# Fitting a nanobody to a Corynebacterium transcriptional regulator

The site on this helix-turn-helix transcriptional regulator from Corynebacterium posed a problem of mixed chemistry. A short strand offered small side chains and backbone groups, while the nearby loops and helix carried several carboxylates. A binder had to cover the nonpolar surface without leaving buried polar groups short of partners.

Target sequence: MHPIIIDEDTGRRLFNTQECAAHIGVSPRTWANYHANNRTPTPVATWGKSAPLWDAEEVKHWHNNRPGSPIKK

Starting nanobody: QVQLVESGGGLVQAEGSLRLSCLVSGDVFSRAVLGWYRQAPGKQREFVARILSYGTIYYADSVRGRFTISKDNSKKTLYLQMGSLQPEDTAVYYCRLLYNRYYWGQGTQVTVSS

In silico complex, binder last:
């Protein structure tokens, strides 16, 4: 069992860079490059000063419906 | 240089409706994570609603089914449609934008009379 990150406002699971990368099957550096080029969802939180966190369900949905898709029914 | 300006607050009777607006300056609006928070007198600021960059929406349990968050990218405006208002919804409502860092509006007062 690994510790997980939960958004205290919404109660939703958050992913760090490594978790995002693992979920979609890329390296953390590849995920970071996607983020730097505005090709990921926008992070919903920051850990410490600058470590981005993503909404896990949005990353999953984004991955399944890549890219630029609006809300799916 | 992101600026957020809320409007649309006021006094309304219980069971009434209001629509809040948040006008955002700057080019980051369409990519930003946007939300509404509120603070009643003597209480901590609390989450109300959030719309994520790919359109996912979350609500606080206390407002789910009564409030609707939406946005218009062409007008750079975030909205909160509030229905079935109750006295406990009385608070200052703030919009928040997250893109690399947090930005807050100055707030708009909503007062719901019994």

All structures and binding changes described here were computed, not measured. Residues are numbered sequentially along each chain rather than by an antibody scheme.

Initially, the nanobody's CDR1 and CDR3 loops gathered around target Thr42 and Val44, while CDR2 spanned from target Asp7 to Trp62. Framework residues Tyr37 and Phe47 met target Asp9. Each variant was compared with the parent sequence, meaning the best design up to that point.

## 1. Y99L

Y99L left predicted binding essentially unchanged. In CDR3, Tyr99 had rested against target Thr42, which leucine hardly reached, so that contact seemed to contribute little. The parent sequence was kept.

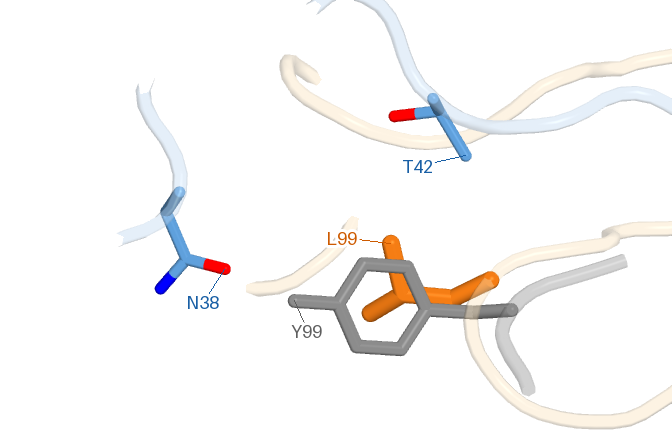
Y99L beside Asn38 and Thr42, with the old side chain gray, the new one orange and target residues blue. The close-ups each come from a single predicted structure, whose polar contacts are dashed; only those that persist from model to model count as bonds in the text.

## 2. L98Y

L98Y was predicted to strengthen binding. Leucine at this CDR3 position had touched only target Val44. Tyrosine lay along target Pro43, Val44 and Ala45 and hydrogen-bonded to Thr46 and the Ala45 backbone. A ring tipped with a hydroxyl apparently suited both the nonpolar and polar parts of the strand. The edit entered the parent sequence.

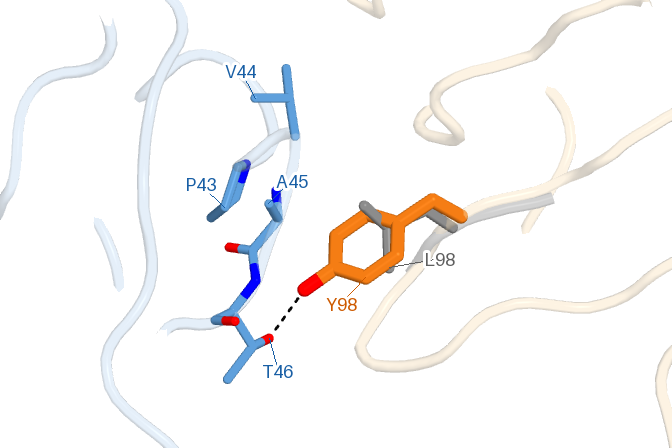
L98Y with target Pro43, Val44, Ala45 and Thr46.

## 3. R31S+S53K

R31S+S53K weakened predicted binding greatly and was discarded. Binder Arg31 and Ser53 had both hydrogen-bonded to target Thr42, and the arginine also to the Thr40 backbone. The variant could not be placed reliably, leaving its contacts and each edit's share unknown.

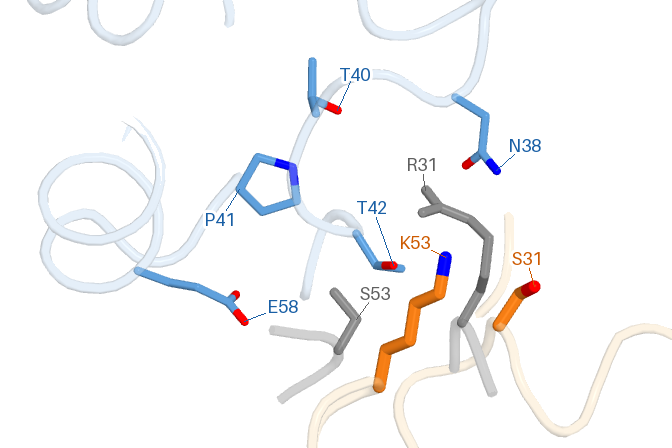
R31S+S53K with target Asn38, Thr40, Thr42 and Glu58.

## 4. R50L

Binding was predicted to weaken with R50L. In CDR2, Arg50 had formed salt bridges with target Asp7 and Asp9. Leucine only grazed target Thr10, and binder Tyr58 lost its contact with that threonine. The acidic loop probably favored a positive partner, and arginine stayed.

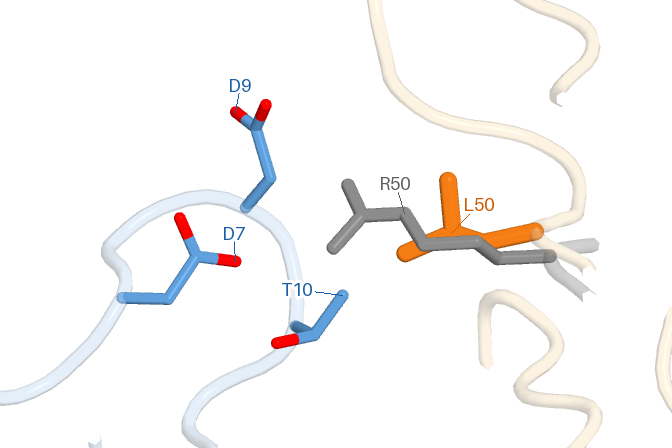
R50L with target Asp7, Asp9 and Thr10.

## 5. R31T+V33S

The CDR1 pair R31T+V33S was predicted to weaken binding sharply. Binder Thr31 kept the backbone hydrogen bond to target Thr42 but lacked arginine's other bonds to Thr40 and Thr42. Binder Ser33 gave up most of valine's packing against target Thr42 and Val44. Either loss could have mattered, and neither edit was kept.

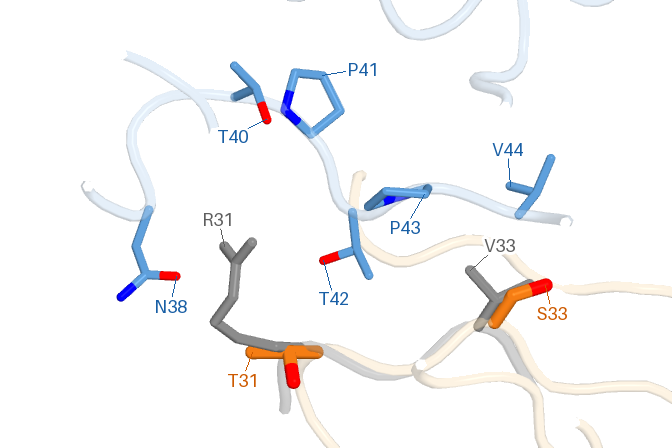
R31T+V33S with target Thr40, Thr42 and Val44.

## 6. Y58H+Y99F

Y58H+Y99F also weakened predicted binding greatly and was dropped. Binder Phe99 preserved the contact with target Thr42. In CDR2, His58 hydrogen-bonded to target Arg12 but abandoned tyrosine's contacts with Thr10 and Asp55, and binder Arg50 lost its bridge to target Asp9. This pointed to position 58 without isolating it.

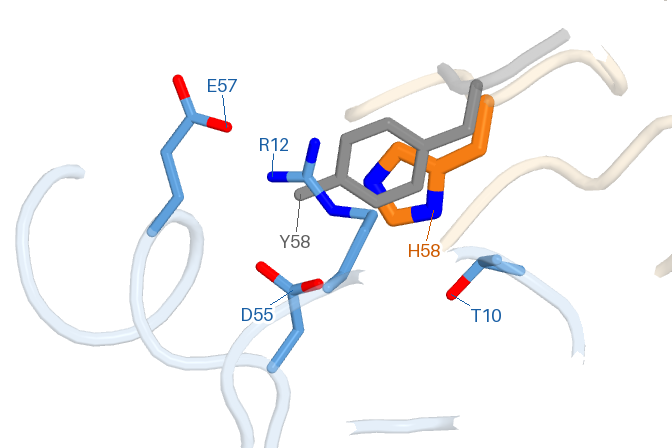
Y58H with target Thr10, Arg12 and Asp55.

## 7. Y58M+Y98E

With Y58M+Y98E, binding was predicted to weaken severely, so the parent sequence stood. Binder Met58 retained target Thr10 and Arg12 but not Asp55. Binder Glu98 still met target Val44 and the Ala45 backbone, yet covered less of the strand and brought negative charge to an acidic site. Framework Tyr37 also parted from target Asp9. The edits' effects could not be separated.

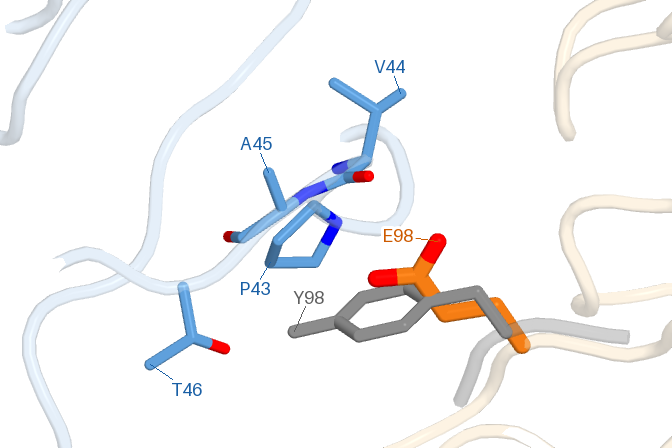
Y98E with target Pro43, Val44, Ala45 and Thr46.

## 8. V33I+Y58H

V33I+Y58H was predicted to weaken binding and was set aside. Binder Ile33 touched target Thr42 and Val44, as valine had. Binder His58 again held only target Arg12, and the bridge from binder Arg50 to target Asp9 again disappeared, making histidine the likelier cause.

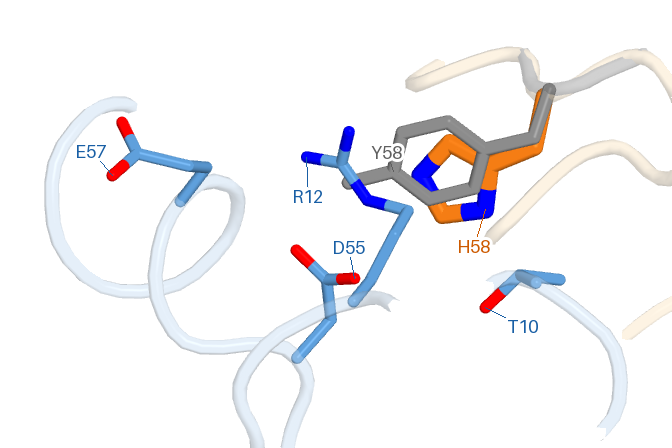
Y58H with target Thr10, Arg12, Asp55 and Glu57.

## 9. L52Y+T56Y

Predicted binding weakened with L52Y+T56Y, and neither CDR2 edit was retained. Binder Tyr52 added hydrogen bonds to target Arg12 and Asp55, while binder Tyr56 reached target Arg12, Glu57 and His61. However, binder Tyr58 lost target Asp55, and binder Tyr54 stopped packing against target Glu58. Two extra rings may have crowded their neighbors.

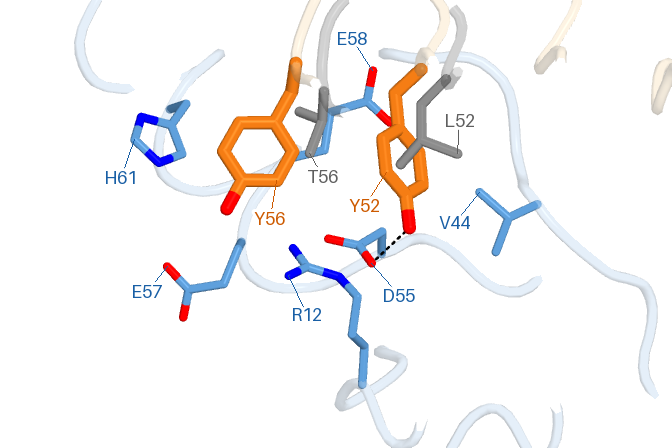
L52Y+T56Y with target Arg12, Asp55, Glu57 and His61.

## 10. V33I+Y58I

V33I+Y58I was predicted to strengthen binding and became the parent sequence. Binder Ile33 kept valine's partners, and binder Ile58 lay against target Thr10 and Arg12 without bonding to Asp55. Binder Tyr54 gained target His61. Because variant 8 differed only at position 58, isoleucine outperformed histidine there, plausibly through nonpolar packing. The contribution of V33I remained unknown.

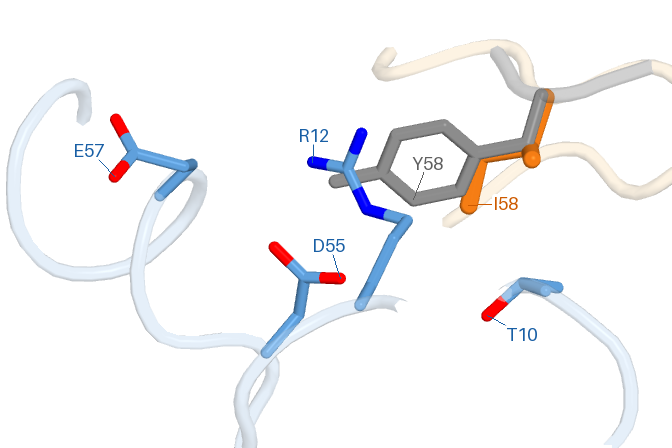
Y58I with target Thr10, Arg12 and Asp55.

## 11. I58Q

I58Q weakened predicted binding markedly, so isoleucine stayed. Glutamine restored a hydrogen bond to target Asp55 but lost Thr10, and binder Arg50 separated from target Asp9. Histidine had shown the same losses, suggesting that packing against this loop mattered more than an added hydrogen bond.

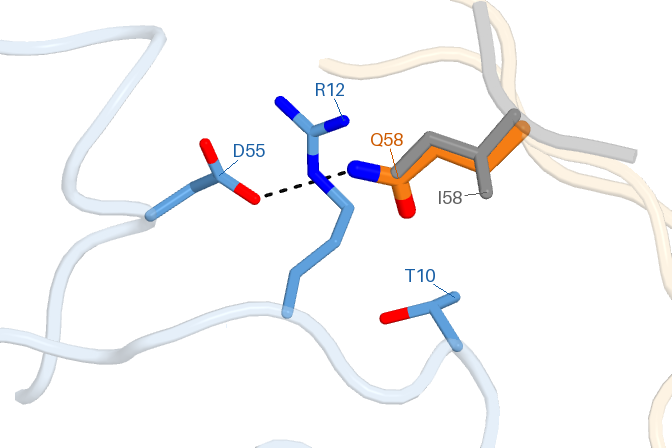
I58Q with target Thr10, Arg12 and Asp55.

## 12. S53L

S53L was predicted to weaken binding greatly and was discarded. The small CDR2 serine had hydrogen-bonded to target Thr42, including its backbone. Leucine, lacking a hydroxyl, met target Pro41 and Glu58 instead. Binder Arg31 also lost contacts with target Asn38, Thr40 and Thr42, as though the added bulk had displaced CDR1.

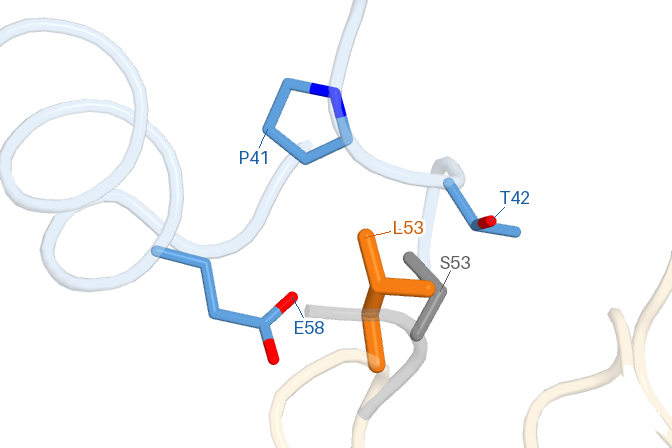
S53L with target Pro41, Thr42 and Glu58.

## 13. R50S+Y54W

R50S+Y54W weakened predicted binding and was not carried forward. Binder Trp54 reproduced tyrosine's contacts with target Glu58, His61 and Trp62. Binder Ser50 could not replace the salt bridges to target Asp7 and Asp9, and framework Tyr37 lost that latter aspartate too. As in variant 4, removing arginine was the probable cost.

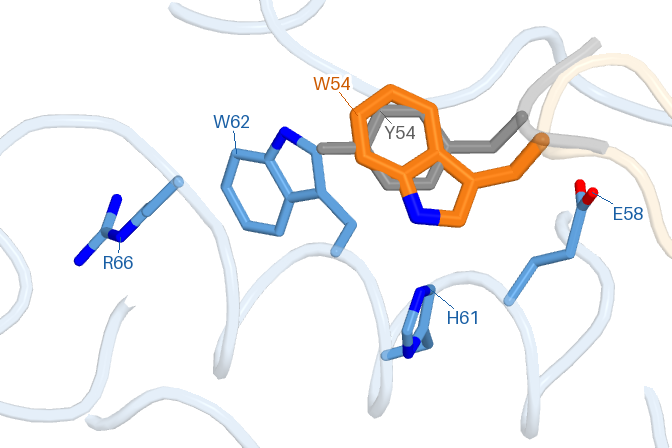
Y54W with target Glu58, His61 and Trp62.

## 14. L52D

Binding was predicted to weaken steeply with L52D. Leucine had rested on target Val44, Asp55 and Glu58, whereas aspartate placed a negative charge beside the two acids. Repulsion was the likely explanation, and binder Arg31 also lost several contacts. Leucine was retained.

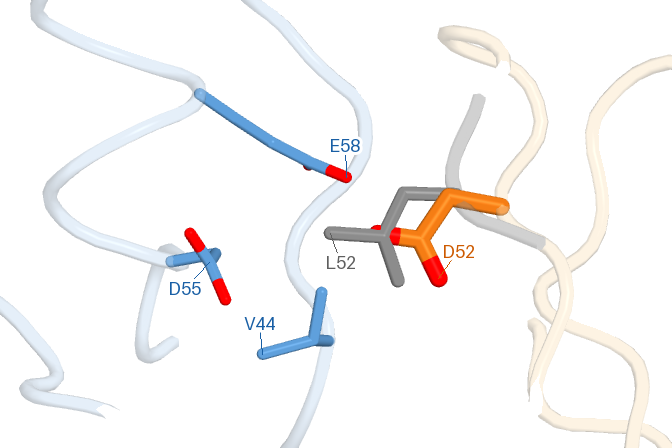
L52D with target Val44, Asp55 and Glu58.

## 15. R50L+L52R

R50L+L52R was predicted to weaken binding greatly and was dropped. It removed the arginine facing target Asp7 and Asp9 and installed one where leucine had met Asp55 and Glu58. No dependable arrangement emerged, so contacts could not explain why moving the charge failed to compensate.

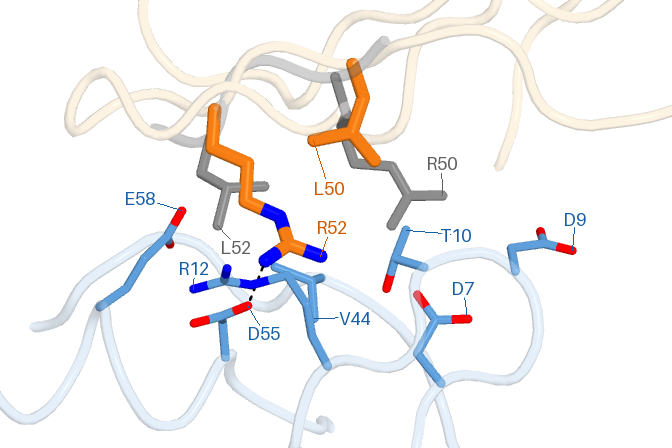
R50L+L52R with target Asp7, Asp9, Asp55 and Glu58.

## 16. Y54G

Y54G made little difference to predicted binding, and the parent sequence stood. Glycine surrendered the ring's packing against target Glu58, His61 and Trp62 but kept the backbone hydrogen bond to Glu58. Tryptophan had preserved that bond too, so the main chain may have mattered most here.

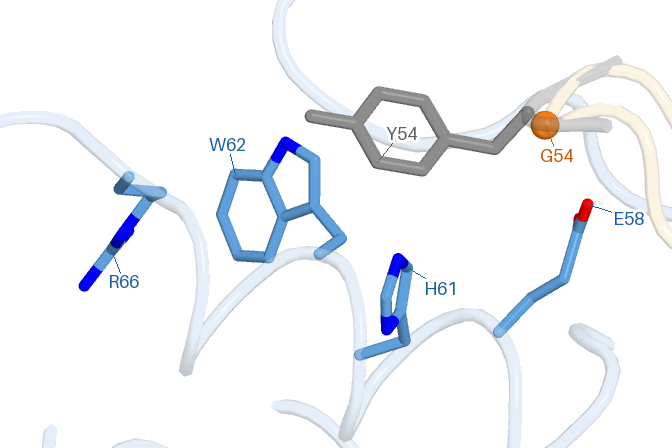
Y54G with target Glu58, His61 and Trp62.

## 17. S53K

On its own, S53K weakened predicted binding severely, and serine stayed. The complex was too uncertain to assign contacts. Together with S53L, the result suggested that the space beside target Thr42 suited a small hydroxyl better than a larger side chain, charged or not.

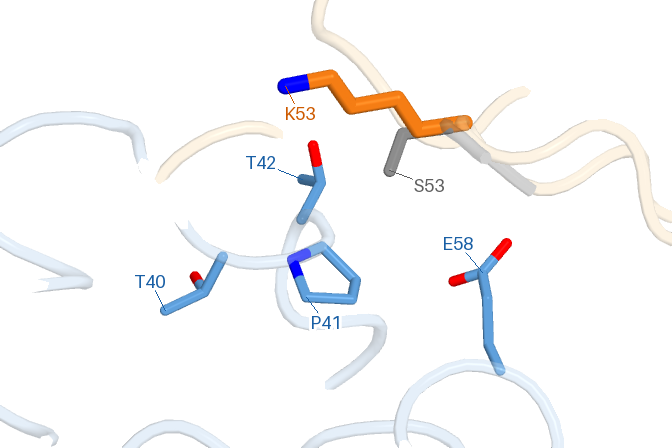
S53K with target Thr40, Pro41, Thr42 and Glu58.

## 18. T56I+Y102V

T56I+Y102V was predicted to strengthen binding, and both edits joined the parent sequence. Binder Ile56 packed against target Glu58, where threonine had formed a hydrogen bond. In CDR3, Tyr102 had only brushed target Val44 and Ala45, and valine made no lasting contact. The binder's Ser53 backbone gained a bond to target Glu58, although binder Arg50 lost target Asp9. These mixed changes did not clearly explain the gain or single out either edit.

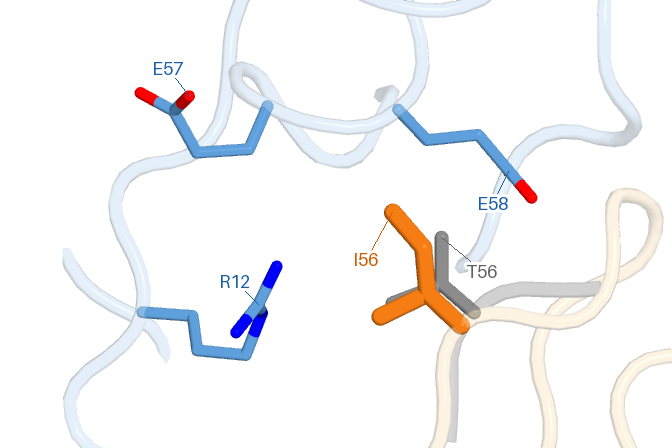
T56I with target Arg12, Glu57 and Glu58.

## 19. Y98L

The reversion Y98L was predicted to weaken binding greatly, so tyrosine remained. Leucine touched only target Val44, forfeiting packing against Pro43 and Ala45 and hydrogen bonds to Ala45 and Thr46. The bridge from binder Arg50 to target Asp9 returned but evidently did not compensate.

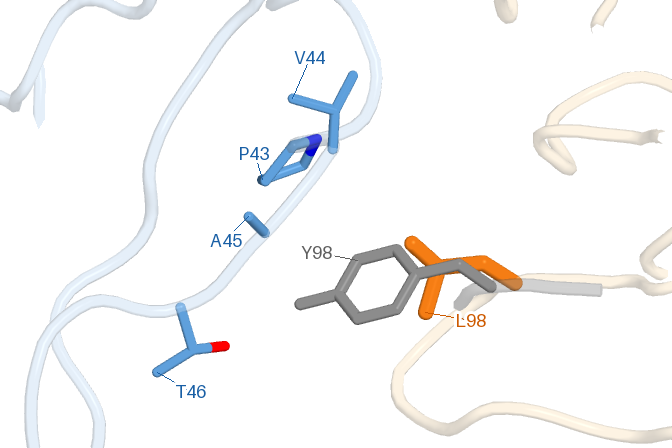
Y98L with target Pro43, Val44, Ala45 and Thr46.

## What the target asked of a binder

The best design was variant 18, carrying V33I+T56I+Y58I+L98Y+Y102V. Its interface was modelled with confidence, and it was predicted to bind far more strongly than the starting nanobody.

Final sequence: QVQLVESGGGLVQAEGSLRLSCLVSGDVFSRAILGWYRQAPGKQREFVARILSYGIIIYADSVRGRFTISKDNSKKTLYLQMGSLQPEDTAVYYCRLYYNRVYWGQGTQVTVSS

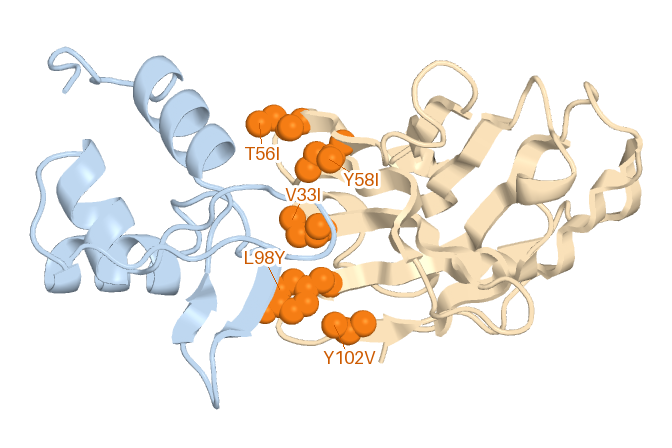
The final complex, with the target pale blue, the binder pale orange and side chains that differ from the start as orange spheres.

The predictions most clearly favored tyrosine at binder position 98, to cover and hydrogen-bond to the target strand, and a small serine at 53, beside target Thr42. They also favored arginine at 50 facing the acidic loop, leucine at 52 against target Asp55 and Glu58, and nonpolar isoleucine at 58 against target Thr10 and Arg12. Support for binder Arg31, a branched nonpolar residue at 33, and Ile56 with Val102 came only from paired edits. The rings at binder positions 54 and 99 each appeared dispensable.

The predictions disfavored bulk at binder position 53, negative charge at 52, loss of the positive charge at 50, and histidine or glutamine at 58. Extra hydrogen bonds alone did not ensure stronger predicted binding, particularly when they came at the expense of existing packing.